Nanobody replacements against CTP--molybdopterin cytidylyltransferase

The starting design is a nanobody with no well-defined position on its target, a CTP--molybdopterin cytidylyltransferase from Rhodobacterales. Every structure here is modelled, and every statement about binding is a prediction drawn from those models, not a measurement.

Target sequence: MSQTAILLLAAGASRRMRGRDKLLEPMGDRPLLRERAETCLRAGAGLTVAVLPPDTPARQSALDGLEIRIVVARDAGLGMAASIRAGIRALPPQVEAALLVLADMPELTSADLAAVLNAHDPTKPRICRGTAEDGRPGHPVLFPARLFPRLLELDGDEGARSLIEAERGNTRAVPLPGRRALTDLDTPEDWARWRKHHTL

Starting nanobody: QVQLVESGGGVVQPGRSLRLSCAASGFTGSPYFMGWYRQAPGKQRELVASIYGRTDATNYADSVKGRFTISRDNSKNTMYLQMNSLKPEDTAVYYCAKYVYEGGAWQRYWGQGTQVTVSS

Predicted complex (target, then binder):
Amino acid sequence: MSQTAILLLAAGASRRMRGRDKLLEPMGDRPLLRERAETCLRAGAGLTVAVLPPDTPARQSALDGLEIRIVVARDAGLGMAASIRAGIRALPPQVEAALLVLADMPELTSADLAAVLNAHDPTKPRICRGTAEDGRPGHPVLFPARLFPRLLELDGDEGARSLIEAERGNTRAVPLPGRRALTDLDTPEDWARWRKHHTL
Amino acid sequence: QVQLVESGGGVVQPGRSLRLSCAASGFTGSPYFMGWYRQAPGKQRELVASIYGRTDATNYADSVKGRFTISRDNSKNTMYLQMNSLKPEDTAVYYCAKYVYEGGAWQRYWGQGTQVTVSS
Repeated sequence: MSQTAILLLAAGASRRMRGRDKLLEPMGDRPLLRERAETCLRAGAGLTVAVLPPDTPARQSALDGLEIRIVVARDAGLGMAASIRAGIRALPPQVEAALLVLADMPELTSADLAAVLNAHDPTKPRICRGTAEDGRPGHPVLFPARLFPRLLELDGDEGARSLIEAERGNTRAVPLPGRRALTDLDTPEDWARWRKHHTL
Repeated sequence: QVQLVESGGGVVQPGRSLRLSCAASGFTGSPYFMGWYRQAPGKQRELVASIYGRTDATNYADSVKGRFTISRDNSKNTMYLQMNSLKPEDTAVYYCAKYVYEGGAWQRYWGQGTQVTVSS
């Protein structure tokens, strides 16, 4: 069986959190980052890599004791592309597909991640991407290894958008429940609304 | 010492074909990706085609799909780029690259480049 990996992208700055680190905000009894990492580990990929910015010991400490590889994106301030490049560079050769998971999307479950991982077809390797129930494309997004050279050359702050566009006729949609493929937490107000509805 | 040596470049008329070769030497037996990049004058280097050494899965830039074909011969440690229906906008220096997993990360190695000029 081919091996898949999860890249937990956690190198973003918390610019709109007014000095707080959104990935360290509580999610029940643990930081969001730790909860998301544990969710990734339960999804059943052969490897989980967390991509962190430099000089964030609190984020590293949140991951203590987990069977997760930490990779530092030294250029994380230059945008999402730098984080993706760092994660892909670290993937060992047996990895045949990588699922990109954003750490600030709390509603995706391990079953949702597994559904996108399991959509990977090694005989016809395509981008596999989670969608909302209404079909709107979202996250997570799985990239087959044949595209890793393209991911290693990403530039700018749009992440993998242009590559996904280039592959639009060769992409598999994976419907996920509700709108969880679209939901992120970016501001303190987002967090307040989210906590009101989810008691976590 | 690792080395990538490109060959097969030249001057051709539009509509004609060229075949580029990239001979790799000195690399360990680690799994790899290989690819062709090109850089036109005043432009940034762009990935044209790539091949994953373990599965032979390929990828092409939109501007060359249907015209260019990447392939390899593992017995000769050589990668090829067949370039058909060449256009003036294909004029560039073409570089071979090889990514090898070592030291916990993919490392990229470049060849010296070979010039392709498409002109009447």

Numbering runs sequentially along each chain rather than by an antibody convention. Each mutant is made from the template, meaning the best design so far.

The first mutant, p.Pro31Val, changes a CDR1 proline that has no assignable partner on the target. The replacement is predicted to be tolerated, with no real gain, and is not kept. The nanobody remains unplaced, so there are no contacts to interpret.

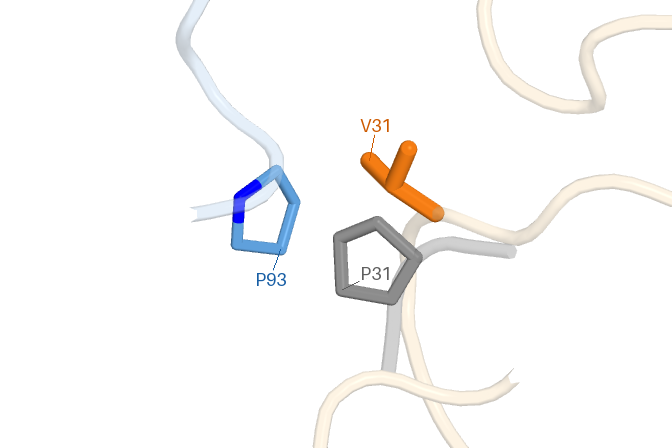
Replacement p.Pro31Val, with the old side chain in gray, the new one in orange and target Pro93 in blue. In every panel, a dashed line is a polar contact in that particular model; only those that persist from model to model count as bonds in the text.

In CDR3, p.Trp106Tyr replaces a tryptophan whose contacts are likewise undefined. The result is a large predicted gain, and this mutant becomes the template. The nanobody now settles on the target, with Tyr106 lying against target Arg89 and their backbones sharing a hydrogen bond. Tryptophan has the same backbone, so the smaller ring probably allows an approach that the indole hinders.

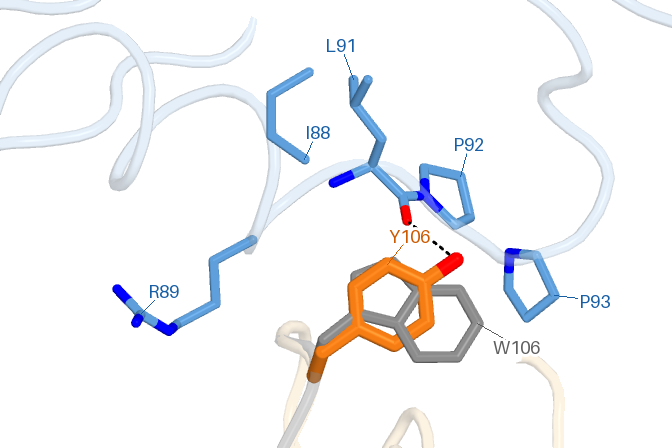
Replacement p.Trp106Tyr with target Ile88, Arg89 and Leu91 to Pro93.

Binder Phe33, in CDR1, rests on target Ala145, Phe148 and Pro149, and p.Phe33Thr makes it small and polar. This is expected to reduce affinity greatly. No reliable pose survives, presumably because threonine cannot cover that hydrophobic patch.

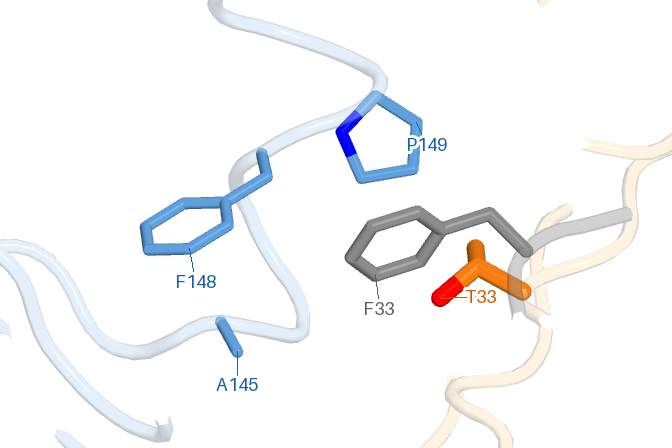
Replacement p.Phe33Thr beside target Ala145, Phe148 and Pro149.

With p.Tyr52Lys, a flexible cation takes the place of a CDR2 ring that contacts target Ala145 and Arg146. The predicted loss is large, and the nanobody's placement becomes uncertain. Lysine may both forfeit the ring's packing and bring positive charge too near target Arg146.

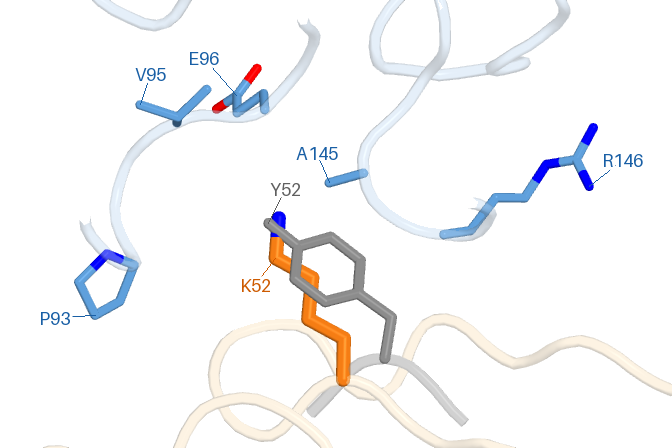
Replacement p.Tyr52Lys with target Glu96, Ala145 and Arg146.

Mutant p.Phe33Leu offers an aliphatic side chain where phenylalanine meets target Ala145, Phe148 and Pro149. It is predicted to be severely damaging, and no dependable complex emerges. Taken with threonine, this suggests that the patch needs the reach or flat face of the ring, beyond simple hydrophobicity.

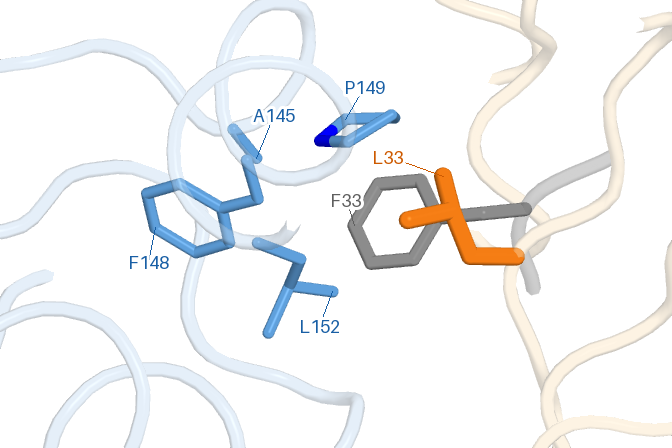
Replacement p.Phe33Leu with target Ala145, Phe148, Pro149 and Leu152.

Next, p.Tyr106Asp puts an acid in place of the tyrosine that leans on target Arg89 and bonds to its backbone. Affinity is expected to fall sharply. The pose is lost, with no evidence of the salt bridge one might imagine. The backbone pairing seems to need support from a suitably sized ring.

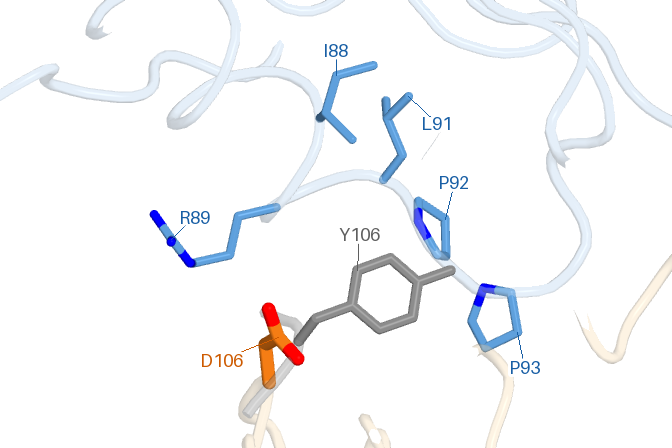
Replacement p.Tyr106Asp laid onto the template's pose, with target Ile88, Arg89 and Leu91.

Binder Tyr32 in CDR1 touches target Pro93, and p.Tyr32Trp enlarges its ring system. A large predicted loss follows. The nanobody no longer docks convincingly, perhaps because the indole is too bulky beside this target loop.

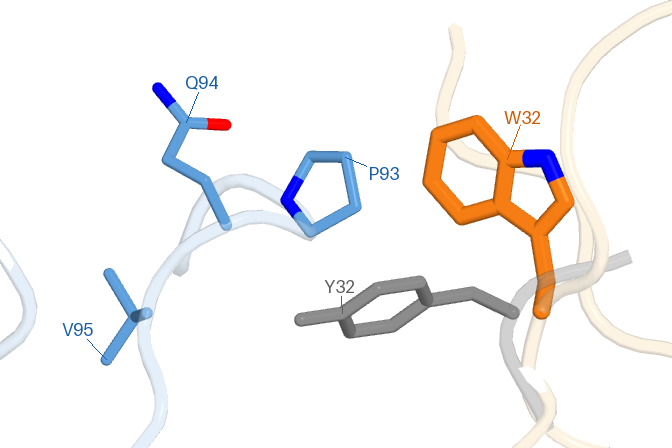
Replacement p.Tyr32Trp beside target Pro93, Gln94 and Val95.

Mutant p.Tyr101Phe removes a hydroxyl from CDR3. The tyrosine lies along target Ala90, Leu91, Pro92 and Pro93, and hydrogen-bonds to target Arg69 and the Ala90 backbone. The replacement is expected to reduce affinity. Phenylalanine preserves the packing but makes neither hydrogen bond, which points to a real contribution from the hydroxyl.

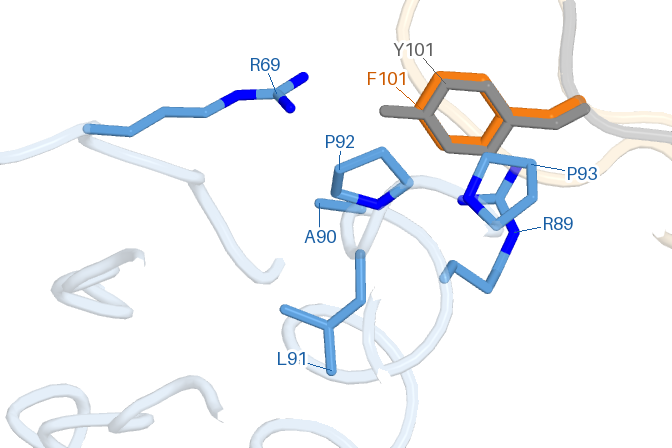
Replacement p.Tyr101Phe with target Arg69 and Arg89 to Pro93.

In p.Tyr52Asn, a short neutral amide replaces the ring lying against target Ala145 and Arg146. This is predicted to be damaging, though less so than lysine. Asn52 finds no lasting partner on the target, so the lost packing apparently goes uncompensated.

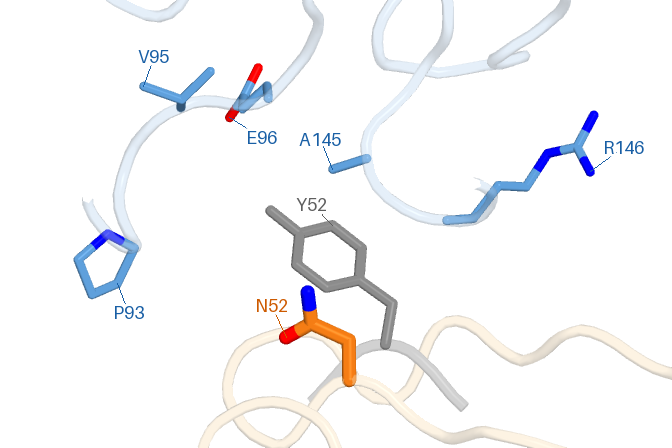
Replacement p.Tyr52Asn with target Glu96, Ala145 and Arg146.

Binder Arg108 in CDR3 forms a salt bridge with target Glu153, and p.Arg108Trp exchanges it for a neutral aromatic. The model predicts a heavy loss and gives no trustworthy pose. Removing the charge pair is a likely cause, although the added bulk may also matter.

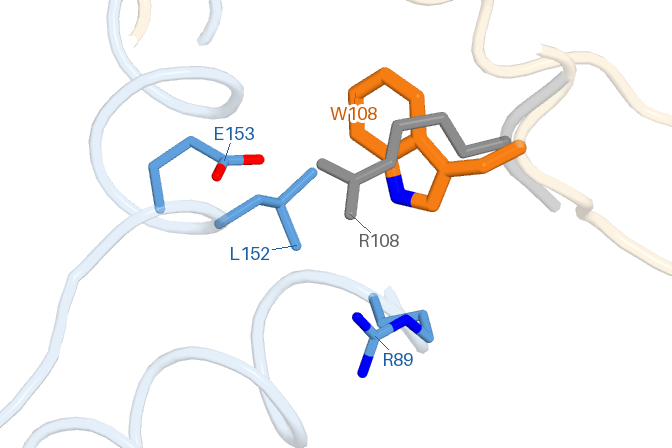
Replacement p.Arg108Trp laid onto the template's pose, with target Arg89, Leu152 and Glu153.

With p.Tyr101Met, a flexible chain replaces the ring that spans target Ala90 to Pro93 and bonds to Arg69 and Ala90. It is predicted to be strongly damaging. Unlike phenylalanine, methionine leaves the nanobody without a clear position, suggesting that the rigid ring matters as well as the hydroxyl.

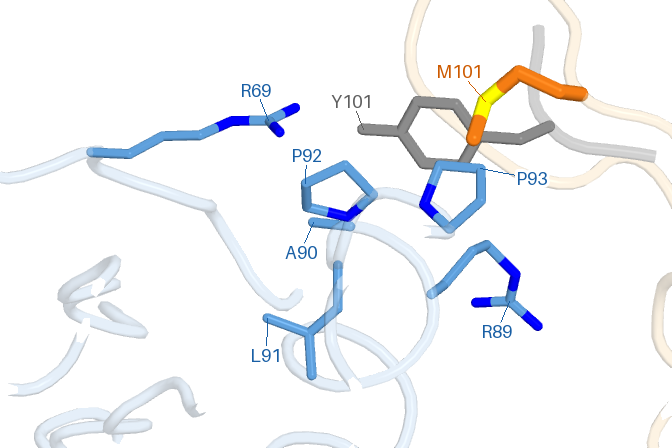
Replacement p.Tyr101Met laid onto the template's pose, with target Arg69 and Arg89 to Pro93.

Mutant p.Tyr32Arg trades the ring touching target Pro93 for a long, charged side chain. It is expected to enhance affinity and joins Tyr106 in the template. Arg32 still contacts Pro93 and adds hydrogen bonds to the target backbone at Pro93 and Val95. Nearby, binder Tyr52 gains a hydrogen bond to target Glu96, and binder Arg54 settles against that glutamate. The loop's exposed backbone may suit a polar neighbour better than an aromatic one.

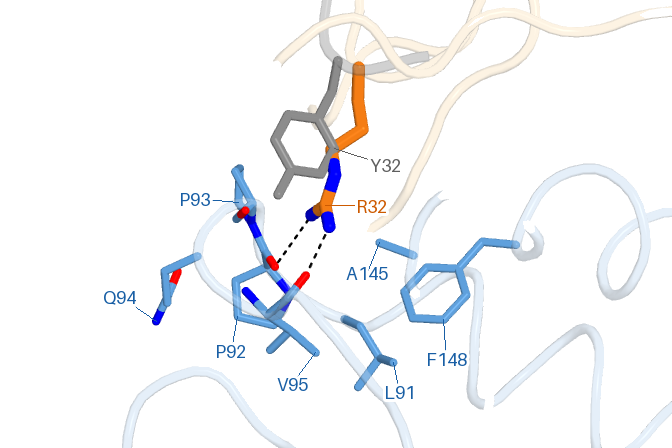
Replacement p.Tyr32Arg with target Leu91 to Val95, Ala145 and Phe148.

On this template, p.Ala105Gly removes the methyl group of a CDR3 residue seated against target Arg89. The outcome is a predicted loss. Glycine only grazes target Arg89 and Ala90, and it may also loosen the backbone next to binder Tyr106.

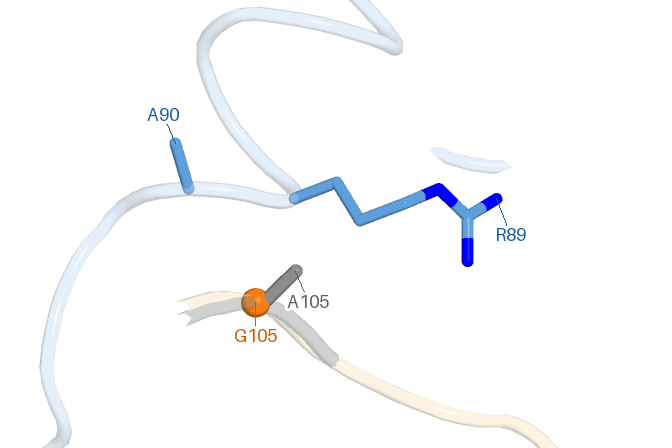
Replacement p.Ala105Gly beside target Arg89 and Ala90.

Mutant p.Tyr101Trp places a larger aromatic where tyrosine covers target Ala90 to Pro93 and hydrogen-bonds to Arg69 and Ala90. Affinity is expected to drop. Tryptophan covers the same stretch but loses both bonds, much as phenylalanine does, so extra surface seems no substitute for the hydroxyl.

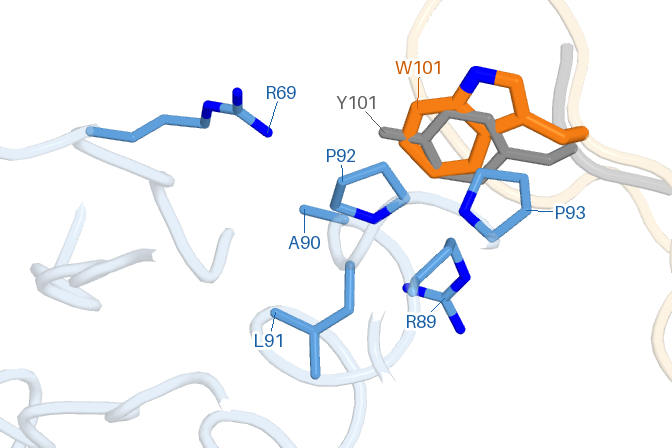
Replacement p.Tyr101Trp with target Arg69 and Arg89 to Pro93.

The same tyrosine, with its loop packing and hydrogen bonds, gives way to a branched aliphatic in p.Tyr101Ile. Here the predicted loss is large. As with methionine, the complex becomes ill-defined, consistent with the target's prolines favoring an aromatic face.

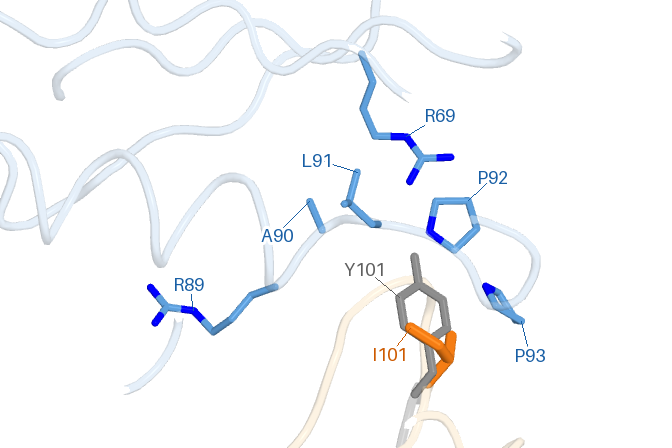
Replacement p.Tyr101Ile with target Arg69 and Arg89 to Pro93.

Replacement p.Arg32Asp reverses the charge of the residue that touches target Pro93 and bonds to the Pro93 and Val95 backbone. It is predicted to be tolerated, with little change, and the template keeps Arg32. Asp32 makes no persistent target contact, and the bond from binder Tyr52 to target Glu96 disappears. The contacts do not explain why this costs so little. Arginine's earlier advantage may owe as much to removing tyrosine as to adding hydrogen bonds.

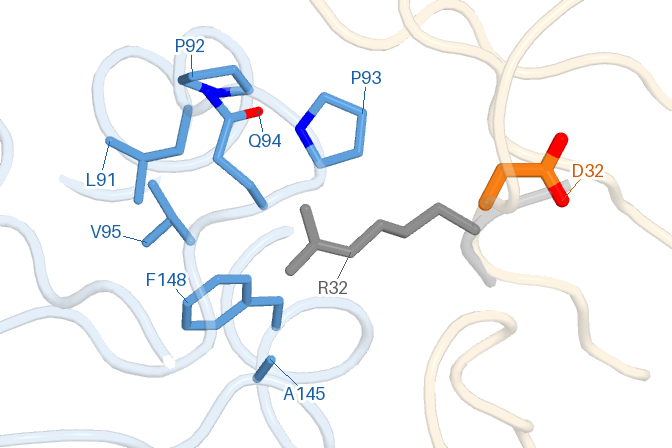
Replacement p.Arg32Asp with target Leu91 to Val95, Ala145 and Phe148.

In p.Tyr52Asp, a short acid replaces the tyrosine that hydrogen-bonds to target Glu96 and rests on target Ala145 and Arg146. This is predicted to be highly advantageous, and it enters the template. Asp52 itself sits near the like charge of Glu96, which cannot explain the gain. Binder Arg54, however, gives up its packing against Glu96 and gains a hydrogen bond to the backbone of target Pro93. The acid might help arrange binder Arg32 and Arg54, or offset the local positive charge. That would fit the poorer showing of asparagine and especially lysine, though both are tested on a template lacking Arg32.

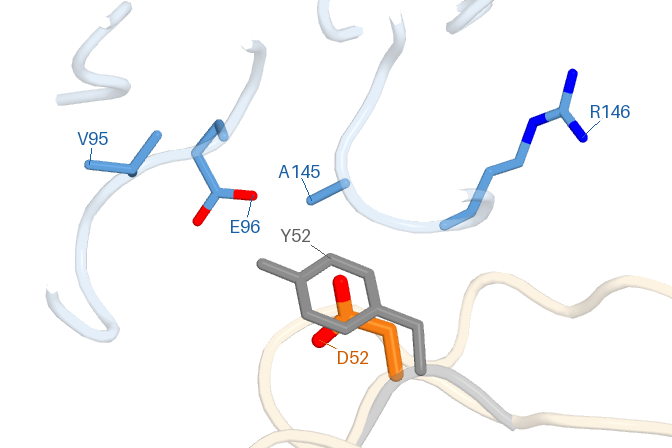
Replacement p.Tyr52Asp with target Val95, Glu96, Ala145 and Arg146.

The best design overall is p.Tyr32Arg + p.Tyr52Asp + p.Trp106Tyr, with a confidently modelled interface and a large predicted gain over the start.

Final nanobody: QVQLVESGGGVVQPGRSLRLSCAASGFTGSPRFMGWYRQAPGKQRELVASIDGRTDATNYADSVKGRFTISRDNSKNTMYLQMNSLKPEDTAVYYCAKYVYEGGAYQRYWGQGTQVTVSS

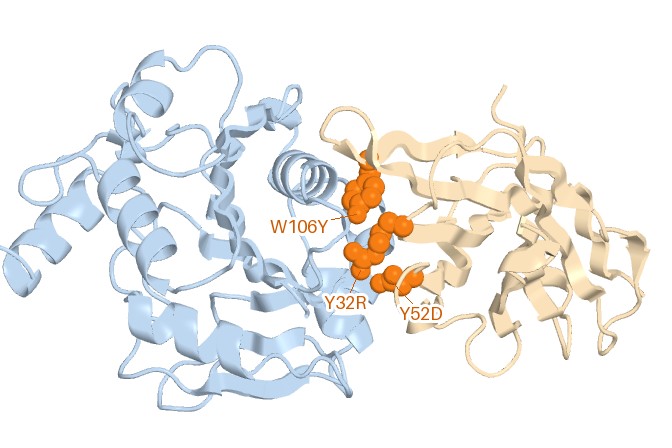
The whole final complex, with the target in pale blue, the binder in pale orange and side chains that differ from the start as orange spheres.

The predictions favor a binder that holds both the target's Arg89 to Glu96 stretch and its helical surface from Ala145 to Glu153. On the first, they favor tyrosine at binder position 101 for its ring and hydroxyl, and Ala105 and Tyr106 against target Arg89. On the second, they favor binder Phe33 over the hydrophobic patch and binder Arg108 paired with target Glu153. Binder Tyr37 and Tyr99 also hydrogen-bond to that glutamate, though no mutant tests them.

Near target Glu96, the preferred combination is a nonaromatic, polar residue at binder position 32 and aspartate at 52, with binder Arg32 and Arg54 both forming salt bridges to Glu96 in the final model. In the binder, the predictions argue against tryptophan at 32, 101, 106 or 108, lysine or asparagine at 52, glycine at 105, and any loss of the rings at 33, 101 and 106.